# Side-chain swaps in a nanobody against a PadR domain protein

The target is a transcription regulator PadR N-terminal domain-containing protein from Oscillospiraceae.

Target sequence: MYGRKYILFIMNVRVSMALEKANSMVAQLKRGTLAMLVLYLLQNEDMYGYQIAQTLDERSEGKLRLIENSLYGTVYRLQREGYISSKKEENVARARVFYHLEPSGEVYLAKLIKEYESISEGIRLVIGNPAFSQEEIQ

Starting nanobody, numbered sequentially rather than by an antibody scheme: QVQLQESGGGLVQPGGSLRLSCAASGSTSGITSMGWYRQAPGKQRELVAAIDSDNKAYYADSVKGRFTISRDNAKNTVYLQMNSLKPEDTAVYYCTALDYKSRARYWGQGTQVTVSS

Modelled complex:
């Protein structure tokens, strides 16, 4: 029979494991790119929050599936900065909220894409060790 | 249902100027932003300038100081004054509008701008 101290230990292990998953490289990369991806999707059409999450999952073949609550914080910050706005459906009994890209968000998106492309190329150059040049492969 | 009609493209010498216009028609009451994108051969379409319904203008770094976007809300028309044109400004320029009532972005057919001696 497990005592109170053992139960608290198991609960602490579970909390520690959850924190490590939340701080994983994959989770950090998703959090670091989410604003860019949200703005990117909205450049073509307005979307509900669930559509943003669903589209990211579908287009990425599951690789960018969002953890719970990660979208909410990013959308809130983008709204506060004026990059997106929330709009309500018109002429419906139960109006739903959808998100709309603002002009400042279009410019910010262009900047984020350039920054992402730059850092991605830099990483590619490091991983592409000169000792394994294209000359040796071909 | 928003239609965008561009005009004002053409051939110009380096250092010259052009003024692009784009008129929106149809159901225009939901338009929030209008703007210009451009696409050079072999490159991705890129933002040039955007303007909101309050006439706040936003520019890509590559055109700041040379291009000016303006908007006449009464005519639902956006303008792009392009000064000090360079060969790298050569592209098809597309007018665009975002409309929250239809929840869609609309594009014009594009107008060619060629900067060459």
């Amino acid at each position: 029979m497990y005592g109170r101290k053992y139960i608290l230990f198991i609960m602490n292990v579970r909390v520690s494991m959850a924190l490590e998953k939340a701080n994983s490289m994959v989770a950090q990369l998703k959090r670091g790119t989410l604003a860019m991806l949200v703005l990117y999707l909205l450049q073509n059409e307005d979307m509900y929050g669930y559509q943003i999450a669903q589209t990211l999952d579908e287009r990425s073949e599951g690789k960018l599936r969002l953890i719970e609550n990660s979208l909410y914080g990013t959308v809130y910050r983008l709204q506060r900065e004026g990059y997106i706005s929330s709009k309500k459906e018109e002429n419906v009994a139960r109006a739903r909220v959808f998100y709309h890209l603002e002009p400042s968000g279009e410019v910010y998106l262009a900047k984020l894409i350039k920054e992402y492309e730059s850092i991605s190329e830099g990483i590619r150059l490091v991983i592409g060790n000169p000792a394994f040049s294209q000359e040796e492969i071909q | 249902q928003v239609q965008l009609q561009e005009s004002g493209g053409g051939l110009v010498q380096p250092g010259g100027s052009l003024r692009l216009s784009c008129a929106a028609s149809g159901s225009t009451s939901g338009i929030t932003s209008m703007g210009w994108y451009r696409q050079a051969p072999g490159k991705q379409r890129e933002l040039v300038a955007a303007i909101d319904s309050d006439n706040k203008a936003y520019y890509a770094d590559s055109v700041k100081g040379r291009f000016t976007i303006s908007r006449d809300n009464a005519k639902n028309t956006v303008y792009l004054q392009m000064n000090s044109l360079k060969p790298e400004d050569t592209a098809v320029y597309y007018c665009t509008a975002l409309d929250y009532k239809s929840r869609a972005r609309y594009w014009g057919q594009g107008t060619q701008v060629t900067v060459s001696s």

All structures and binding effects come from computer modelling, not from measurement.

## 1. R103→N/R105→Y

Both swaps remove CDR3 arginines. Binder R103 contacts target D46, Y48, E89 and F98, while R105 binds target Q43, N44 and E106. The candidate ranks far worse and is dropped. It has no reliable pose, so new contacts cannot be assigned, but losing positive charge beside an acidic surface is a plausible cause.

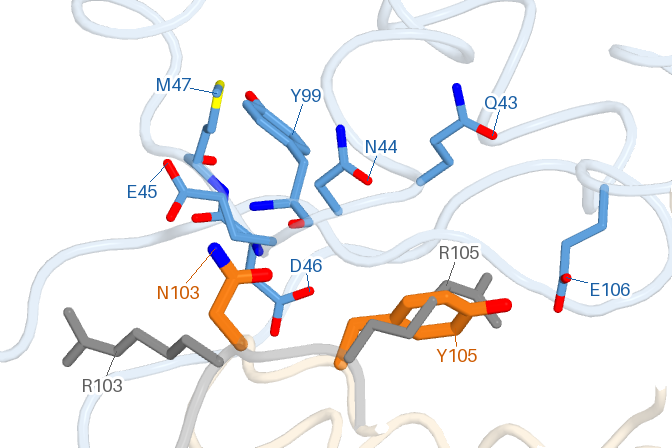
R103→N/R105→Y overlaid on the earlier pose near target N44, D46 and E106, with old side chains gray, new ones orange and target residues blue. The close-ups each come from a single predicted structure, whose polar contacts are dashed; a bond that most other predictions lack is treated as absent in the text.

## 2. L98→R/Y100→R

In CDR3, L98 rests against target H100 and L101, and Y100 against target K87 and H100. The pair is predicted to boost binding and becomes the working design. R98 forms a salt bridge with target D46 and hydrogen-bonds to the backbone of L42 and Q43. These gains probably outweigh placing R100 near the like-charged target K87 and weakening the CDR1 contacts, although neither swap is tested alone.

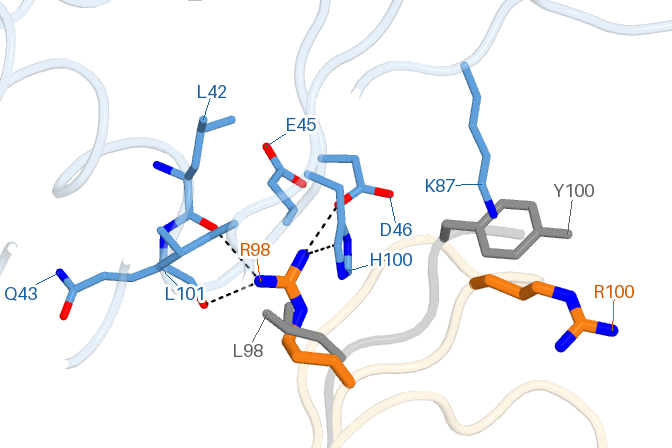
L98→R/Y100→R with target L42, Q43, D46, K87 and H100.

## 3. R98→Y/R103→M

Binder R98 engages target L42, Q43, D46 and H100, and R103 engages D46, Y48 and F98. Predicted binding is essentially unchanged, so the working design stays. Y98 hydrogen-bonds to target D46, while M103 keeps the backbone pairing and packing but loses the bond to Y48. Neither charge appears essential when these contacts survive.

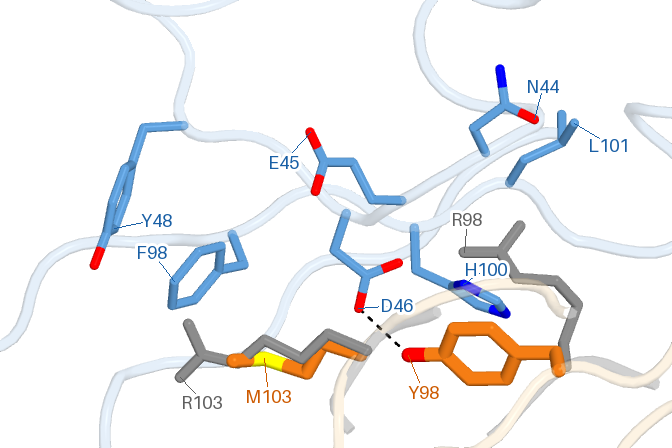
R98→Y/R103→M with target D46, Y48, F98 and H100.

## 4. D52→L/R98→H

D52 in CDR2 only grazes target P103, whereas R98 reaches target D46 and the L42 and Q43 backbone. This candidate is predicted to diminish binding sharply. The model cannot place it with confidence. Histidine may be too short to replace the arginine's bonds, but the leucine could also be responsible.

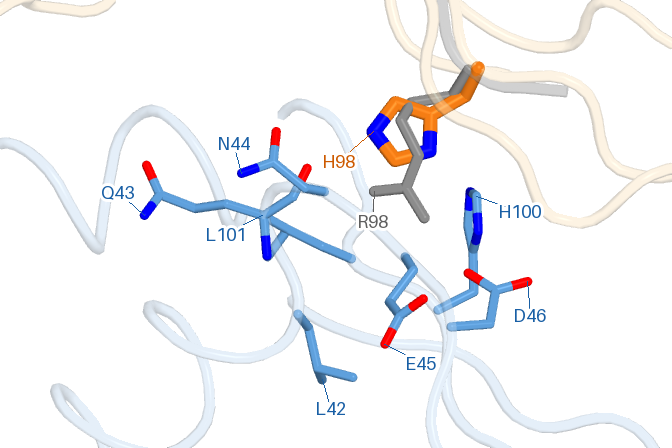
R98→H overlaid on the earlier pose near target L42, Q43, D46 and H100.

## 5. Y58→H/R103→Y

Y58 in CDR2 lies against P103 and S104 of a target helix, and binder R103 contacts target D46, Y48 and F98. The result ranks much worse. Both new residues keep their packing, and the lost bond to Y48 was dispensable in candidate 3, so the contacts do not explain the drop.

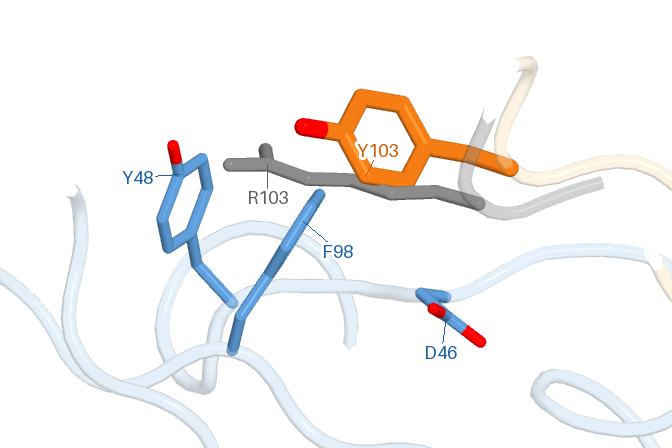
R103→Y with target D46, Y48 and F98.

## 6. Y59→M/R98→Y

Y59 in CDR2 brushes target V107, and R98 forms the salt bridge to target D46. The ranking is about level, and neither swap is kept. M59 stays peripheral, Y98 again hydrogen-bonds to D46, and binder W107 gains a bond to target N44. A neutral hydrogen-bond donor seems an adequate substitute at position 98.

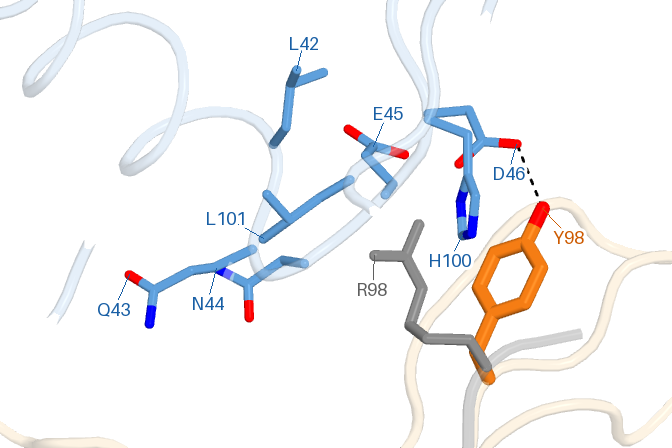
R98→Y with target L42, Q43, D46 and H100.

## 7. A50→G/Y58→L

In CDR2, A50 lightly touches target P103, and Y58 covers P103 and S104. Predicted binding falls steeply. G50 makes no lasting contact, while L58 keeps the helix contacts and adds target V107. The contacts offer little explanation, though losing the aromatic ring or loosening the strand with glycine could matter.

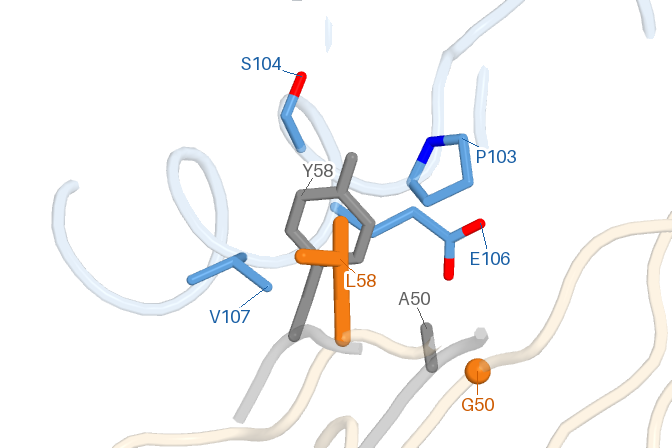
A50→G/Y58→L with target P103, S104 and V107.

## 8. S33→K/Y59→F

S33 in CDR1 has only marginal contact with target P103 and E106, as Y59 does with V107. The candidate ranks worse, even though K33 gains a salt bridge to target E102 and a hydrogen bond to H100. F59 remains at the edge. A long side chain at position 33 may cost more to accommodate than its bonds repay.

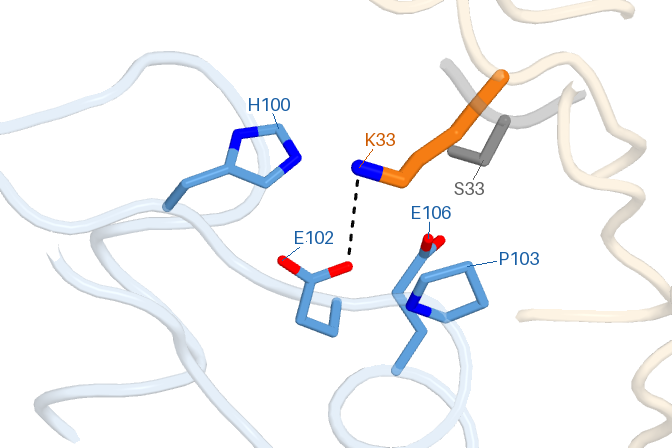
S33→K with target H100, E102, P103 and E106.

## 9. A50→N/Y58→K

Binder A50 skims target P103, and Y58 leans on P103 and S104. Together the swaps are predicted to diminish binding. N50 hydrogen-bonds to target E106 and the P103 backbone, and K58 extends to V107, but binder R98 loses its packing on target H100. The helix face may suit a ring better than these polar groups.

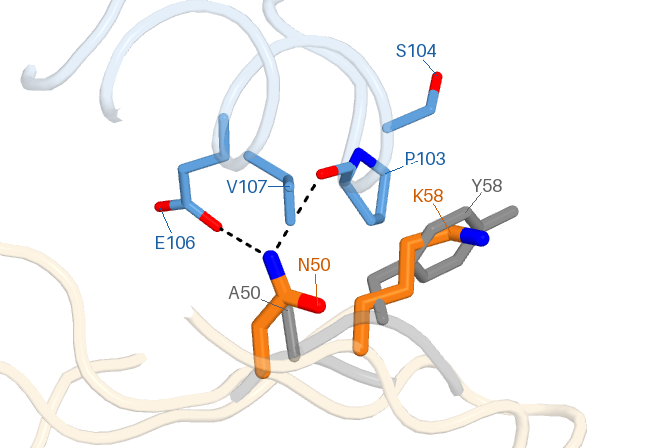
A50→N/Y58→K with target P103, S104, E106 and V107.

## 10. R103→S/R105→Q

Binder R103 and R105 pair through their backbones with target D46 and N44, and their side chains reach Y48, Q43 and E106. The candidate ranks far below the working design. The backbone pairing survives, but those side-chain bonds disappear, as does the salt bridge from binder R98 to target D46. This suggests that backbone pairing alone is insufficient.

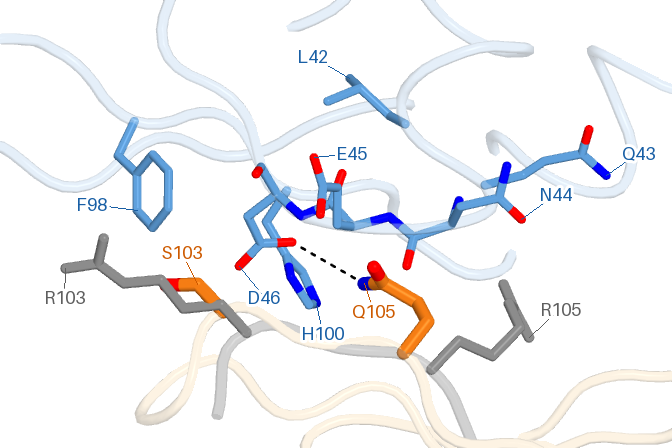
R103→S/R105→Q with target Q43, N44, D46 and F98.

## 11. S33→G/R103→H

Binder S33 sits at the fringe of target P103 and E106, while R103 contacts target D46, Y48 and F98. No clear change in binding is predicted, and the working design is retained. G33 stays marginal. H103 keeps its packing and trades the Y48 bond for one to D46, which may compensate, along with small gains such as binder T32 bonding to target H100.

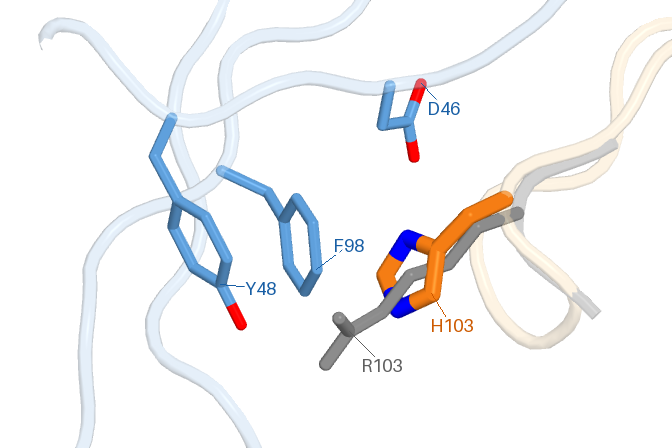
R103→H with target D46, Y48 and F98.

## 12. T32→N/R98→K

T32 in CDR1 scarcely reaches target H100, and R98 binds target L42, Q43 and D46. This pair ranks about the same and is not adopted. N32 hydrogen-bonds to H100, while K98 keeps the bonds to the L42 and Q43 backbone without the D46 salt bridge. Position 98 thus seems to accept different polar partners.

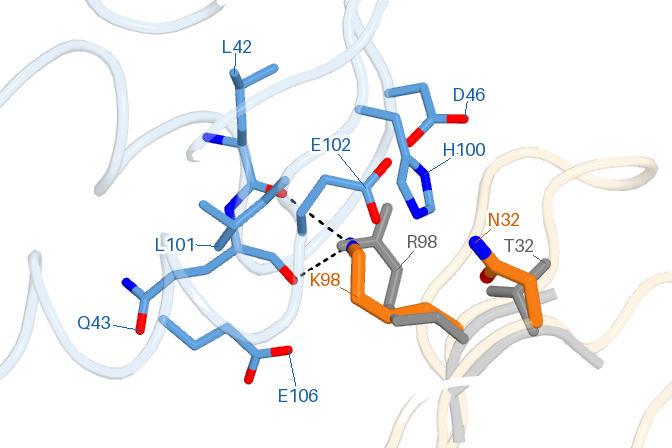
T32→N/R98→K with target L42, Q43, D46 and H100.

## 13. R98→M/R103→W

Binder R98 supplies polar bonds to target L42, Q43 and D46, and R103 supplies one to Y48. A large loss of binding is predicted. M98 merely rests on target H100, and W103 keeps only the backbone pairing and packing. Unlike candidate 3, neither side chain hydrogen-bonds to the target, which may explain the difference, as may the bulk of tryptophan.

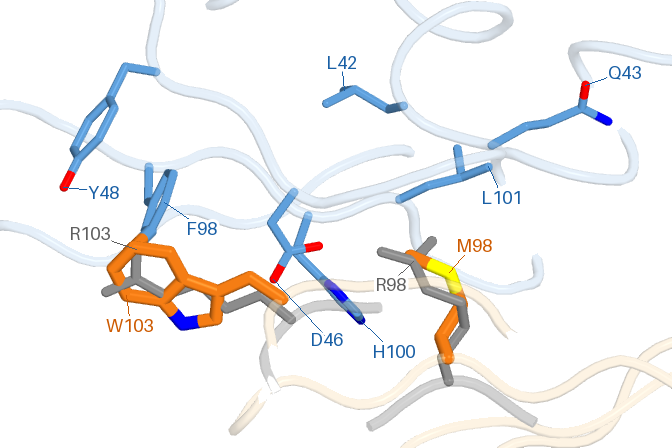
R98→M/R103→W with target L42, Q43, D46, Y48 and F98.

## 14. T32→Q/S33→W

These CDR1 residues make only faint contact, T32 with target H100 and S33 with P103 and E106. Enlarging them ranks worse. Q32 hydrogen-bonds to target H100 and E102, and W33 lies against P103 and E106. As in candidate 8, added contacts bring no benefit, perhaps because space at position 33 is limited.

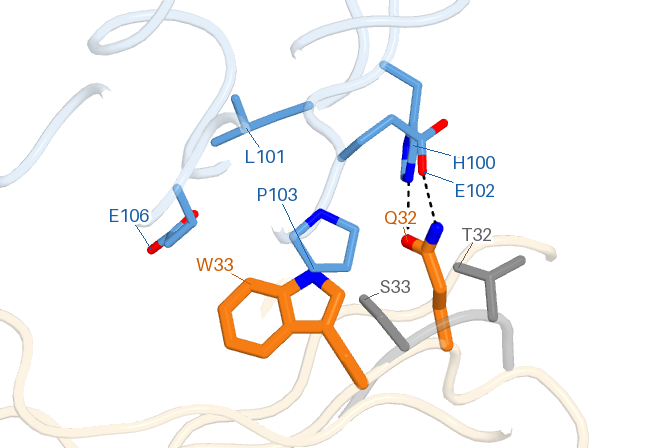
T32→Q/S33→W with target H100, E102, P103 and E106.

## 15. R100→L/A104→L

In CDR3, R100 sits near the positive target K87, and A104 hardly touches target N44 and E45. The candidate ranks better and becomes the working design. L100 packs against target K87 and H100, and L104 against E45. Relief of charge repulsion and added nonpolar contact probably both help, though their shares cannot be separated.

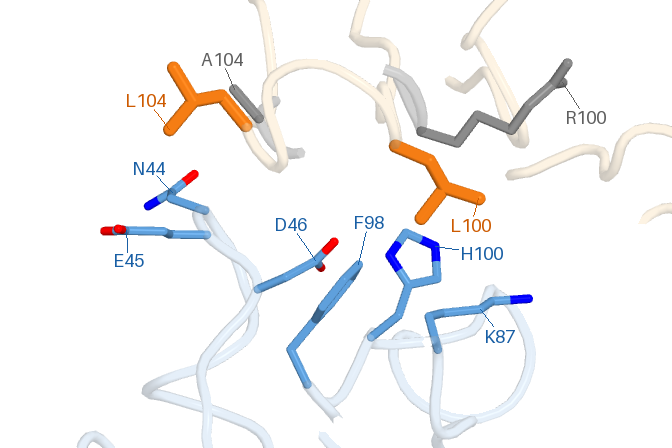
R100→L/A104→L with target E45, K87 and H100.

## 16. R103→Y/L104→I

Binder R103 contacts target D46, Y48 and F98, and L104 rests on target E45. The swaps are predicted to diminish binding greatly. Y103 reaches target K87 but loses the Y48 bond, I104 pulls away from E45, and binder R98 releases the Q43 backbone. A large ring beside a β-branched residue may disturb the loop's fit.

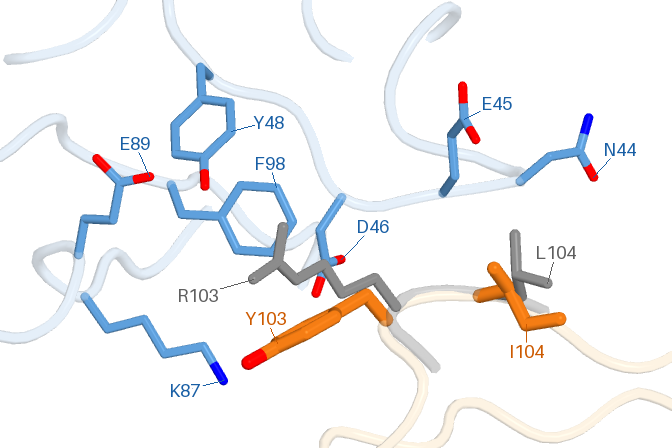
R103→Y/L104→I with target E45, D46, Y48, K87 and F98.

## 17. R103→P/R105→K

Binder R103 lies along target D46, Y48 and F98, while R105 holds Q43, N44 and E106. The candidate ranks far worse and is discarded. K105 reproduces the arginine's contacts, but P103 loses Y48 and F98, and binder L100 lifts off target K87 and H100. Proline distorting CDR3 is the likelier cause, though it is not tested alone.

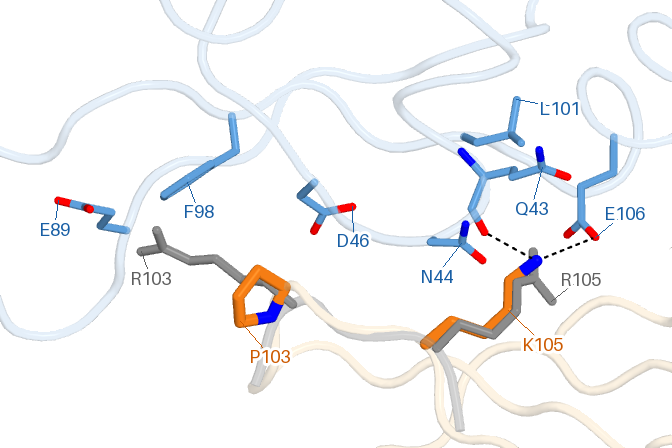
R103→P/R105→K with target Q43, N44, D46, F98 and E106.

## Best design and what the target favors

Candidate 15 is the best overall. It carries L98→R/Y100→L/A104→L relative to the start, ranks better than the start and has a confidently predicted interface.

Final sequence: QVQLQESGGGLVQPGGSLRLSCAASGSTSGITSMGWYRQAPGKQRELVAAIDSDNKAYYADSVKGRFTISRDNAKNTVYLQMNSLKPEDTAVYYCTARDLKSRLRYWGQGTQVTVSS

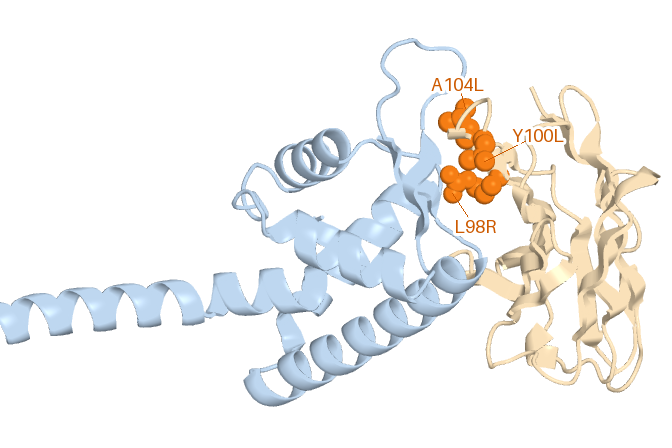
The final complex, with the target pale blue, the binder pale orange and side chains that differ from the start as orange spheres.

The predictions favor a CDR3 that pairs its backbone with the target's N44–D46 loop and reinforces that pairing with side chains. Binder position 98 suits a long hydrogen-bond donor: arginine, with lysine or tyrosine tolerated. Position 103 suits arginine, tolerates methionine or histidine, and should keep its packing on target F98. R105, which bridges to target E106, is best retained, although it was only ever changed together with R103. Leucines at 100 and 104 provide nonpolar contact with target K87, H100 and E45.

Against the target's P103–V107 helix, the predictions favor keeping binder Y58 and small residues at 33 and 50, alongside framework Y37, which bonds to target E106, and L47, which packs on E106 and V107.

The changes to avoid are positive charge beside target K87, bulk at binder position 33, tyrosine, tryptophan or proline at 103, and replacing R103 and R105 together. Because every candidate combines swaps, these single-position preferences remain inferences.